User: What surface does my nanobody cover on its target, an HD domain-containing protein from the PVC group?

Target sequence: MSIRNSISDSMKAYFGTDLRRINHALKVLEYSEEILKKEKADRDIVIAAAILHDIGIPNAEKKYNSASGKYQEIEGPPVARRIMDQLEIQSKVSDHVCRIIANHHSGKNIDTPEFRIIWDADLLVNIPEEMDLSDKNSIKAFVDNVFRTKTGKNIARNSFN

Starting nanobody: QVQLVESGGGVVQPGRSLRLSCAASGSIGIVNEKGWYRQAPGKQRELVASISGSDGTANYADSVKGRFTISRDNSKNTMYLQMNSLKPEDTAVYYCYAEYYARVDPPDDDGYDYWGQGTQVTVSS

Computed backbone of the complex, before any changes:
Amino acid sequence: MSIRNSISDSMKAYFGTDLRRINHALKVLEYSEEILKKEKADRDIVIAAAILHDIGIPNAEKKYNSASGKYQEIEGPPVARRIMDQLEIQSKVSDHVCRIIANHHSGKNIDTPEFRIIWDADLLVNIPEEMDLSDKNSIKAFVDNVFRTKTGKNIARNSFN
Amino acid sequence: QVQLVESGGGVVQPGRSLRLSCAASGSIGIVNEKGWYRQAPGKQRELVASISGSDGTANYADSVKGRFTISRDNSKNTMYLQMNSLKPEDTAVYYCYAEYYARVDPPDDDGYDYWGQGTQVTVSS
């Protein structure tokens, strides 16, 4: 069973009936794979991080009544580590994935190709949900200044022009 | 500059309703979480309700469940708190907040939480 399918099944089992969060993770995975076609990065790290990046939300909500980025960054890595250890994922991969999750909202203290891909993929999912798509100048400024890969920028420009 | 401006506060009798609004301006970015805190005289600021930016999941303090509803209109950059069946214990200054995680021209520090100035809600007979 591929790493993609194994981690996806574990993520689905963890979120249970929370289909919105499952679907969000899978959309981020789809964009991440599209970016990987043109950006050089470790595929296993990117796939695992895309699937698991929001895995901290249930514990954050349970413990703090909040899905704030700081709580997600605290609560996500232990859950992701447990999942990846149970699947016998190499420590090199799981260590890097946990670093991505620990920084995926702040966007600081990490600047690897894998992180940049997750950052852009997550933004591609969030733009149509959180921004006014009719405000083309704001979308352009956001894409030009916040995206971290050339490929992610090109996808956003083609999708939201 | 991100600015959050609350409105809709006032003085009402117990059992009545108010709707608070929080309008956001001055930022181009993605919000991770937004919502409402309140602070009653002599008490610490407490969470009232929050809504996730990405999936719209709402969370409520136990004291307001079933009476308050948080909602948002992203086309207007505004969120709302519908407060029904108000009690004297709901008397407080209500603050909206937003946590941004991706925005144009972020601050140099780790401060990505933004707060409004507050609006007073007073429930008394």
């Amino acid at each position: 069973m591929s790493i993609r399918n194994s981690i996806s099944d574990s993520m689905k089992a963890y979120f249970g009936t929370d289909l919105r969060r499952i679907n969000h993770a899978l959309k981020v995975l789809e964009y991440s794979e599209e970016i990987l076609k043109k950006e050089k990065a470790d595929r296993d790290i990117v796939i695992a991080a895309a699937i698991l990046h929001d895995i901290g939300i249930p514990n954050a909500e349970k413990k703090y009544n909040s899905a704030s980025g700081k709580y997600q960054e605290i609560e996500g890595p232990p859950v992701a580590r447990r999942i990846m250890d149970q699947l016998e994922i190499q420590s090199k991969v799981s260590d890097h994935v946990c670093r991505i999750i620990a920084n995926h909202h702040s966007g600081k203290n990490i600047d690897t190709p894998e992180f940049r891909i997750i950052w852009d993929a997550d933004l591609l999912v969030n733009i149509p949900e959180e921004m006014d798509l009719s405000d083309k100048n704001s979308i352009k400024a956001f894409v030009d200044n916040v995206f971290r890969t050339k490929t992610g920028k090109n996808i956003a420009r083609n999708s939201f022009n | 500059q991100v600015q959050l401006v609350e409105s809709g506060g006032g003085v009402v009798q117990p059992g009545r309703s108010l709707r608070l609004s929080c309008a956001a301006s001055g930022s181009i970015g993605i919000v991770n979480e937004k919502g409402w805190y309140r602070q009653a005289p002599g008490k610490q600021r407490e969470l009232v309700a929050s809504i996730s930016g990405s999936d719209g999941t709402a969370n409520y303090a136990d004291s307001v469940k079933g009476r308050f509803t948080i909602s948002r209109d992203n086309s207007k950059n505004t969120m709302y708190l519908q407060m029904n069946s108000l009690k004297p214990e709901d008397t407080a200054v209500y603050y909206c907040y937003a946590e941004y995680y991706a925005r144009v021209d972020p601050p140099d520090d780790d401060g990505y939480d933004y707060w409004g100035q507050g609006t007073q809600v007073t429930v008394s007979s």

Advisor: It covers a largely helical surface. Binder I28 and I30 in CDR1 lie against a hydrophobic patch around target M131 and F142, while binder Y101 in CDR3 rests on target H105, W119 and L123. Polar contacts reach target R20, R21, K108 and the loop around S68. All structures and binding effects here are computed, not measured. Each design is compared with its parent, the best design so far.

User: True or false: G29S, Y101P and R103G together strengthen binding.

Advisor: False; predicted binding gets far weaker. In the parent, binder Y101 adds hydrogen bonds with target D122 and N126 to its packing, while binder G29 and R103 only graze the surface around target F142. The variant cannot be placed reliably. Losing the aromatic ring may hurt, but no swap is tested separately.

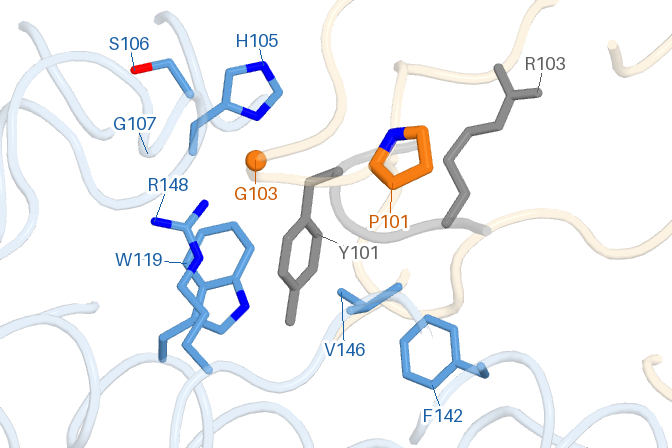
Y101P and R103G near target H105, W119 and F142, with old side chains gray, new ones orange and target residues blue. Throughout, dashed lines are the polar contacts of just the one model drawn; the text counts only contacts that most of the models share.

User: Does I28T reduce affinity for the target?

Advisor: Yes, it reduces predicted affinity. Binder I28 sits against target S138 and F142, whereas the smaller, more polar threonine only brushes them and M131. Binder N74 also loses a hydrogen bond to the target E129 backbone. In this parent, those losses seem to outweigh new contacts elsewhere.

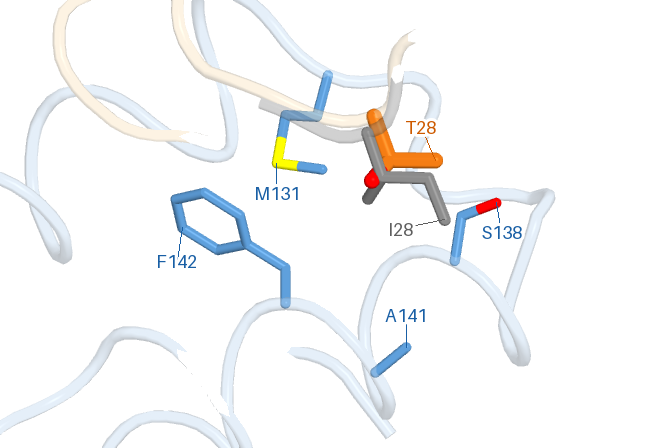
I28T beside target M131, S138 and F142.

User: Would ordering D55E give me a better binder than I have now?

Advisor: No, an equivalent one is predicted, so the parent stays. In CDR2, binder D55 forms a salt bridge with target R21. The longer glutamate keeps its contacts with target R20, but loses that bridge and approaches the negatively charged target D54. New contacts from binder S54 to target N126 and E129 may compensate.

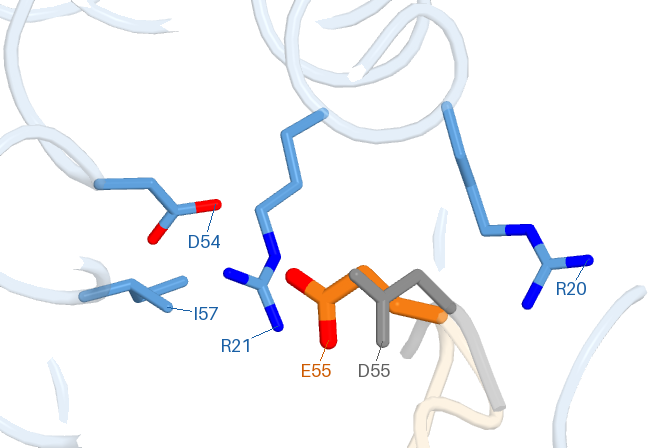
D55E beside target R20, R21 and D54.

User: What's the binding verdict on I30Y?

Advisor: Unfavorable: much weaker predicted binding. Binder I30 nestles among target N126, E130, M131 and F142. With tyrosine there, no dependable bound structure emerges. The likely reading is that its large, rigid ring does not fit a site suited to an aliphatic side chain.

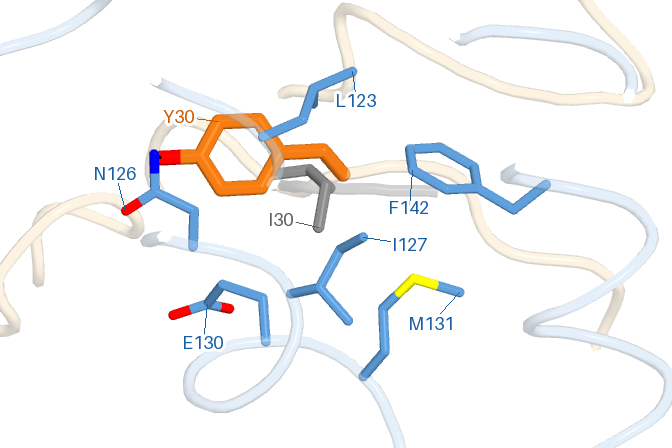
I30Y among target N126, E130, M131 and F142.

User: Is I30L better, worse or the same as the parent for binding?

Advisor: Better, by prediction, and it becomes the parent. Leucine keeps the packing partners of isoleucine and also reaches target L123, while the binder V31 backbone gains a hydrogen bond to target E130. Some polar contacts go, including the salt bridge from binder R72 to target E130. Leucine has the same volume but branches farther from the backbone, which suggests that shape makes the difference.

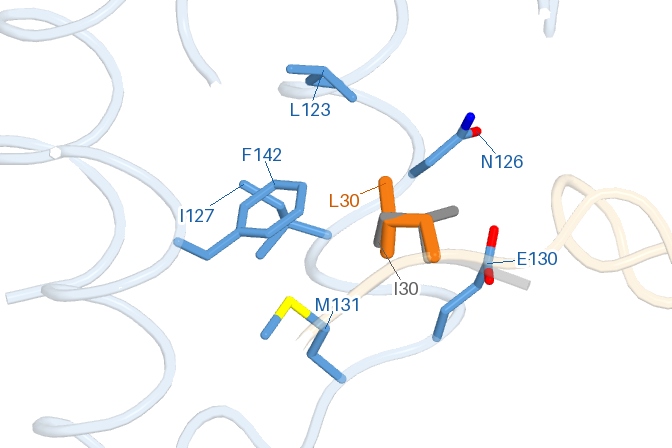
I30L among target L123, N126, M131 and F142.

User: Could Y101W weaken the interaction?

Advisor: Unlikely; it is expected to stay similar, and the parent keeps tyrosine. Both rings rest on target H105 and W119. Tryptophan gives up the hydrogen bond to target N126 and spreads onto target D122 and L123, apparently an even trade.

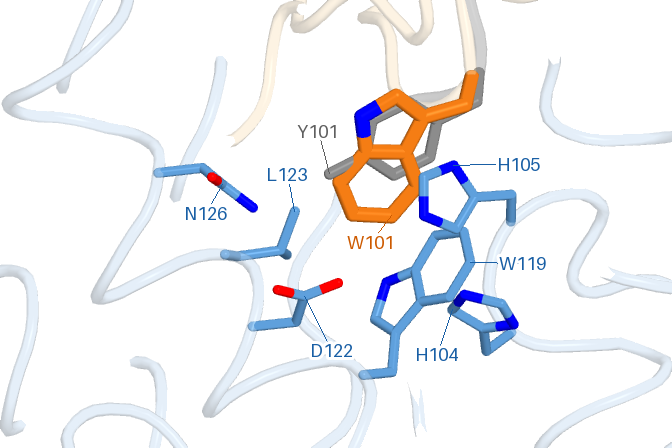
Y101W beside target H105, W119, D122 and L123.

User: True or false: L30Q, G56R and Y112S together strengthen binding.

Advisor: False; modelled binding gets much weaker. In the parent, binder L30 fills the hydrophobic patch, the G56 backbone bonds to target R20, and binder Y112 skims target K108. The variant has no trustworthy placement. Burying a polar glutamine could be costly, as could bringing an arginine near target R20, but their effects cannot be separated.

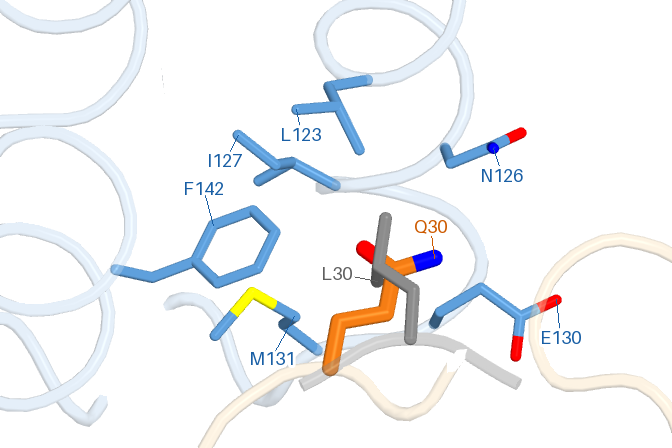
L30Q among target L123, I127, M131 and F142.

User: Does combining I28T, D55E and R103L reduce affinity?

Advisor: No, it raises predicted affinity, and all three swaps carry forward. Binder T28 keeps the contacts with target S138 and F142 and adds M131. Binder E55 retains the salt bridge to target R21 and reaches H24, while binder L103, like the arginine, makes little contact. Binder L30 also gains target I127.

On the starting design, I28T alone is unfavorable and D55E neutral. That does not establish R103L as the cause, because this parent also differs by having L30.

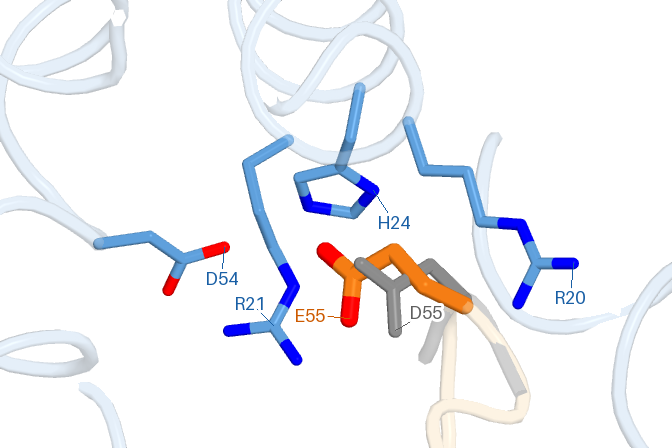
D55E beside target R20, R21, H24 and D54.

User: Would ordering V31I, V104L and Y112I together give me a better binder?

Advisor: No, a worse one is predicted. Binder position 31 bonds to target E130 through its backbone, and isoleucine preserves that. In CDR3, V104 lies on target F142, but leucine shifts to target A141 and N145. Binder I112 loses a faint contact with target K108. Leaving F142 may matter, though that swap is not isolated.

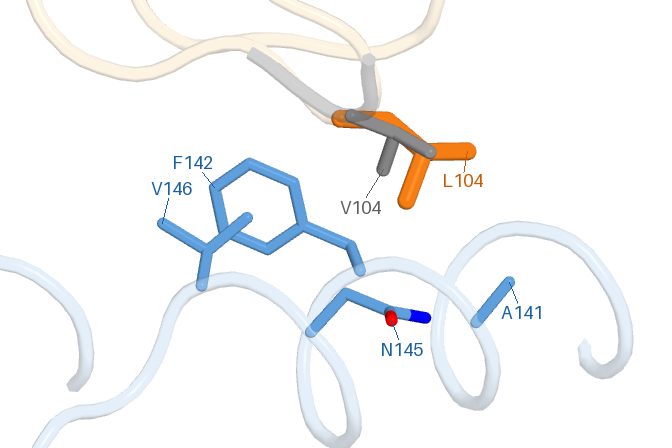
V104L near target A141, F142 and N145.

User: What's the binding verdict on G29K, D110F and Y112V?

Advisor: Unfavorable: far weaker computed binding. Phenylalanine cannot make the salt bridge from binder D110 to target K108, and binder V112 loses touch with that lysine too. Binder K29 makes only glancing contacts, as glycine does, while its neighbors loosen: T28 comes off target S138 and F142, and L30 off target L123. Both the lost charge pair and a disturbed CDR1 may contribute.

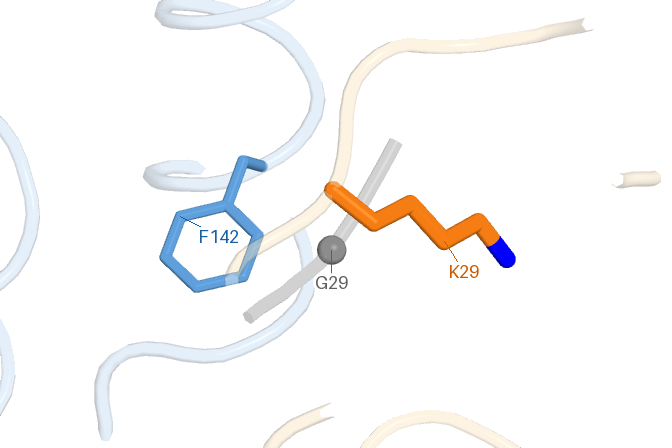
G29K near target F142.

User: Is the design with L30Y, E99G and V104H better, worse or the same as the parent?

Advisor: Worse, by a wide predicted margin. The swaps replace the leucine in the hydrophobic patch, a glutamate that hydrogen-bonds to target S68 and the G69 backbone, and a valine resting on target F142. The new contacts are too uncertain to describe. Tyrosine at binder position 30 is already damaging alone, so it is a reasonable suspect.

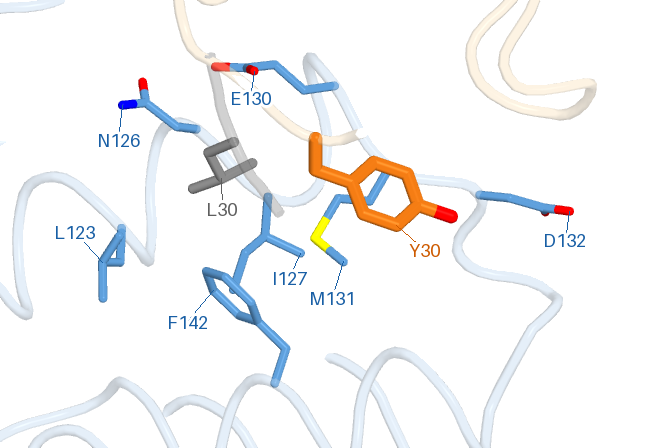
L30Y, with the variant laid onto the parent's pose, among target L123, I127, M131 and F142.

User: Could T28W, L30V and S54R weaken the interaction?

Advisor: Yes, they are predicted to weaken it greatly. Binder W28 keeps only target S138, and the shorter V30 loses target L123, I127 and M131. Binder R54 keeps the serine's contacts and adds salt bridges to target D54 and D122, plus a hydrogen bond to target H105. These attractive-looking pairs may be unable to make up for thinner hydrophobic packing, although the arginine's own effect is unknown.

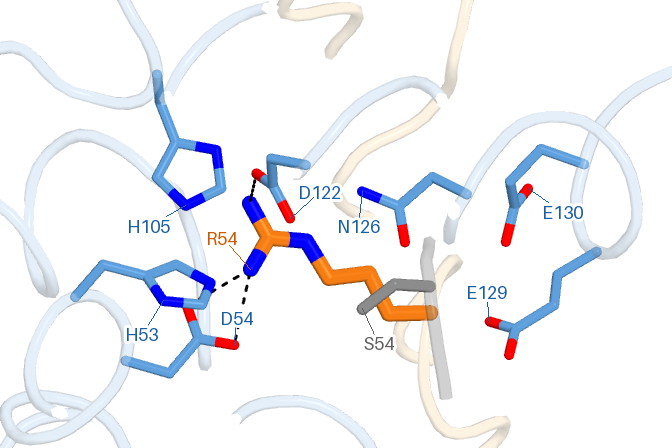
Binder S54R near target D54, H105 and D122.

User: True or false: G29F strengthens binding.

Advisor: False; predicted binding falls sharply. Glycine and phenylalanine both only brush target M131 and F142. Binder R72 loses a hydrogen bond to target E129, and binder A102 leaves target W119, but the contacts hardly explain so large a drop. CDR1 may need a backbone shape that glycine adopts most easily.

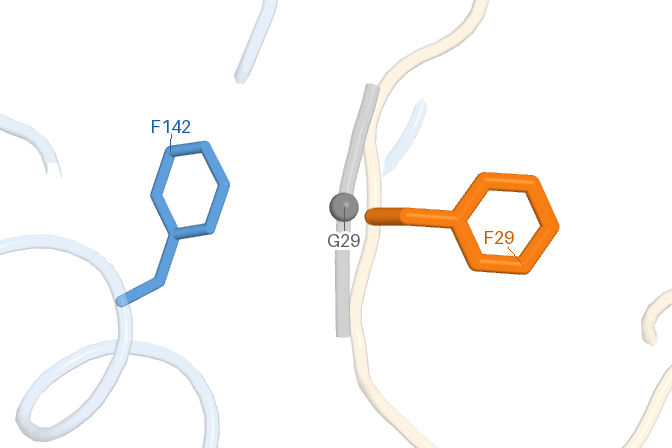
G29F near target F142.

User: Does combining G29E, L103V and D109N reduce affinity?

Advisor: Yes, it greatly reduces modelled affinity. Binder positions 29 and 103 make only marginal contact before and after, and N109 loses the aspartate's slight contact with target K108. These small changes explain little. Given the G29F result, replacing the glycine is a plausible cause.

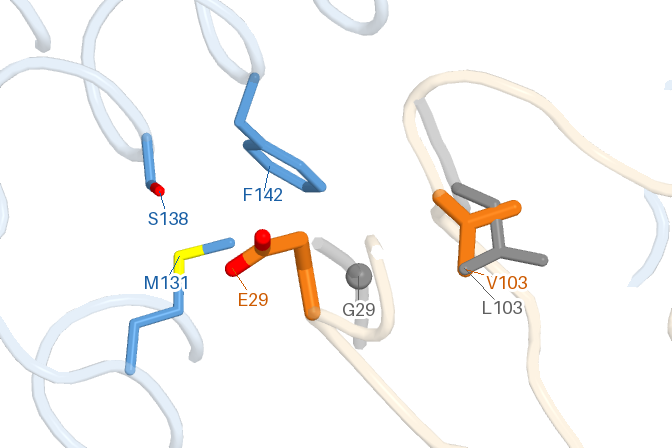
G29E and L103V near target M131, S138 and F142.

User: Would ordering L30A, N32R and E99I together give me a better binder?

Advisor: No, a far worse one is expected. In the parent, binder L30 fills the hydrophobic patch, N32 packs against and hydrogen-bonds to target H105, and binder E99 bonds to target S68 and G69. No reliable complex is predicted for the variant. Alanine probably leaves a gap, arginine may crowd its site, and an isoleucine side chain cannot hydrogen-bond, so any of them could contribute.

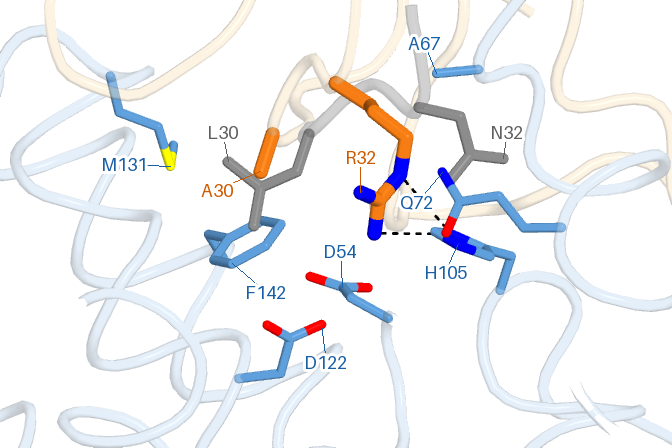
L30A and N32R near target H105, D122, M131 and F142.

User: What's the binding verdict on Y101W in the current parent?

Advisor: Indifferent: no real predicted change, so the parent stays. Tyrosine here already touches target H105, W119 and L123. Tryptophan adds target D122 but drops the hydrogen bond to N126, and binder A102 loses target W119. This site seems to accept either aromatic ring.

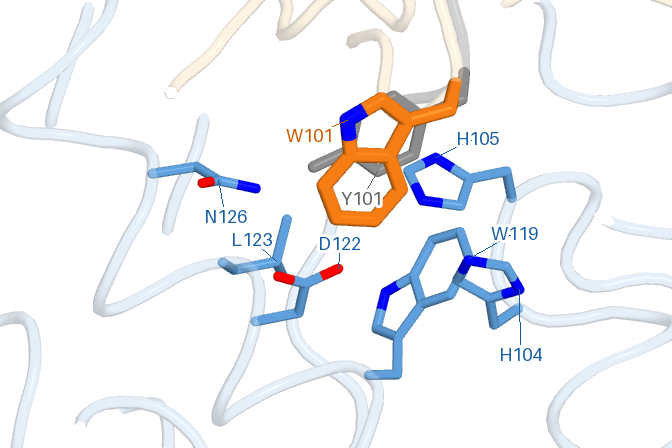
Y101W beside target H105, W119, D122 and N126.

User: Is the design with S52T, N59H and Y101W better, worse or the same as the parent?

Advisor: Better in predicted binding, and all three swaps are kept. In CDR2, H59 preserves the asparagine's hydrogen bond to target E61 and adds packing against target E61 and N65. Binder T52, like serine, only skims target R21 and A67. Binder W101 again trades a hydrogen bond for packing, and V104 regains target N145. Since Y101W alone is neutral, the gain probably involves the CDR2 swaps, though neither is isolated.

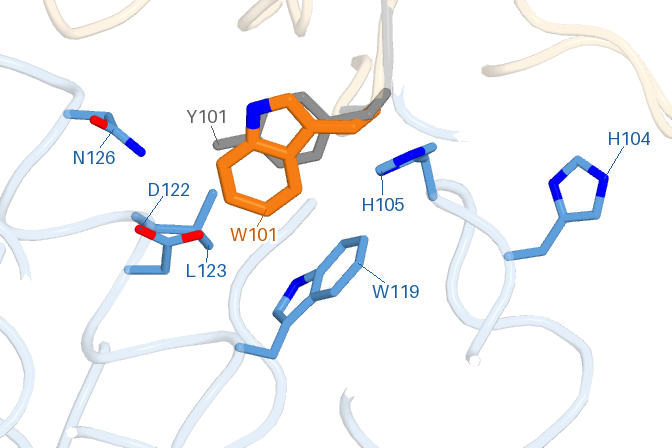
Y101W among target H105, W119, D122 and L123.

User: Could L30Y, D110I and Y112R weaken the interaction?

Advisor: Yes, they are expected to weaken it severely, so the parent stays. Binder Y30 still lies against target N126, E130 and F142, but loses the leucine's hydrophobic contacts with target L123, I127 and M131. Nearby, binder T28 also comes off target M131, and binder V31 and N74 lose hydrogen bonds to target E130. Binder positions 110 and 112 give up only faint contacts with target K108. A poorly fitting tyrosine is again the likeliest cause, though the other swaps may contribute.

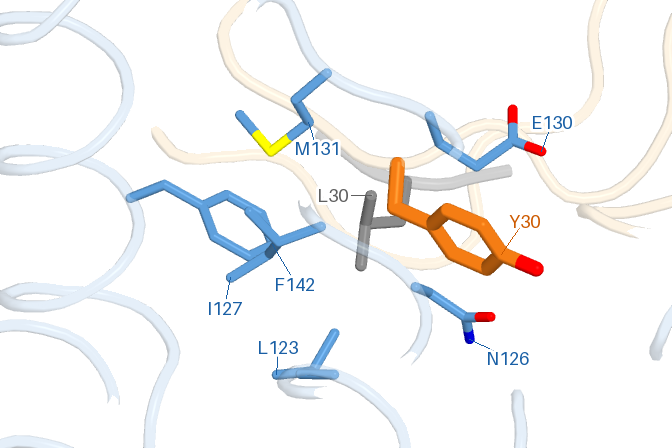
L30Y near target L123, I127, M131 and F142.

User: Which design is best overall?

Advisor: The one carrying I28T, I30L, S52T, D55E, N59H, Y101W and R103L. It is predicted to bind far better than the start, with a confidently modelled interface.

Its sequence: QVQLVESGGGVVQPGRSLRLSCAASGSTGLVNEKGWYRQAPGKQRELVASITGSEGTAHYADSVKGRFTISRDNSKNTMYLQMNSLKPEDTAVYYCYAEYWALVDPPDDDGYDYWGQGTQVTVSS

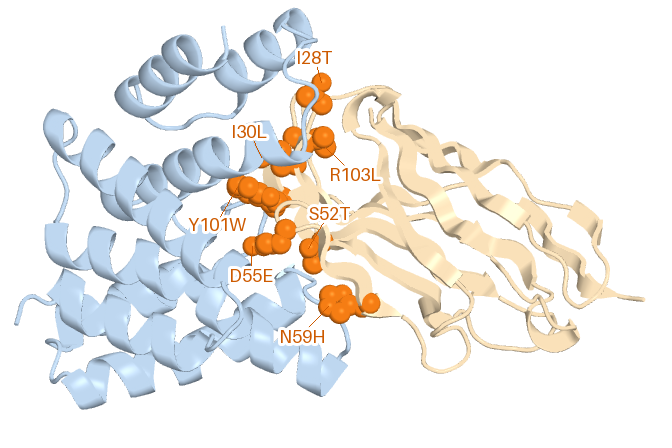
The whole final complex, with the target pale blue, the binder pale orange and side chains that differ from the start as orange spheres.

User: What does this target want from a binder?

Advisor: The predictions favor leucine at binder position 30, fitted against target L123, I127, M131 and F142, with glycine kept at binder position 29. Binder T28, A102 and V104 cover more of target F142. At binder position 101, either tyrosine or tryptophan suits the surface formed by target H105 and W119.

Around that core, the favored design has polar partners: binder N32 for target H105, binder E33 and E99 for the target stretch from S66 to G69, an acidic side chain at binder position 55 for target R21, and binder H59 for target E61 and N65.

The predictions argue most directly against tyrosine at binder position 30 and phenylalanine at 29. With less certainty, since the swaps come in groups, they also disfavor smaller or polar residues at 30, other replacements for G29, larger residues at 104, and removing the acids at 99 or 110. They favor preserving the hydrophobic fit over adding salt bridges at its expense.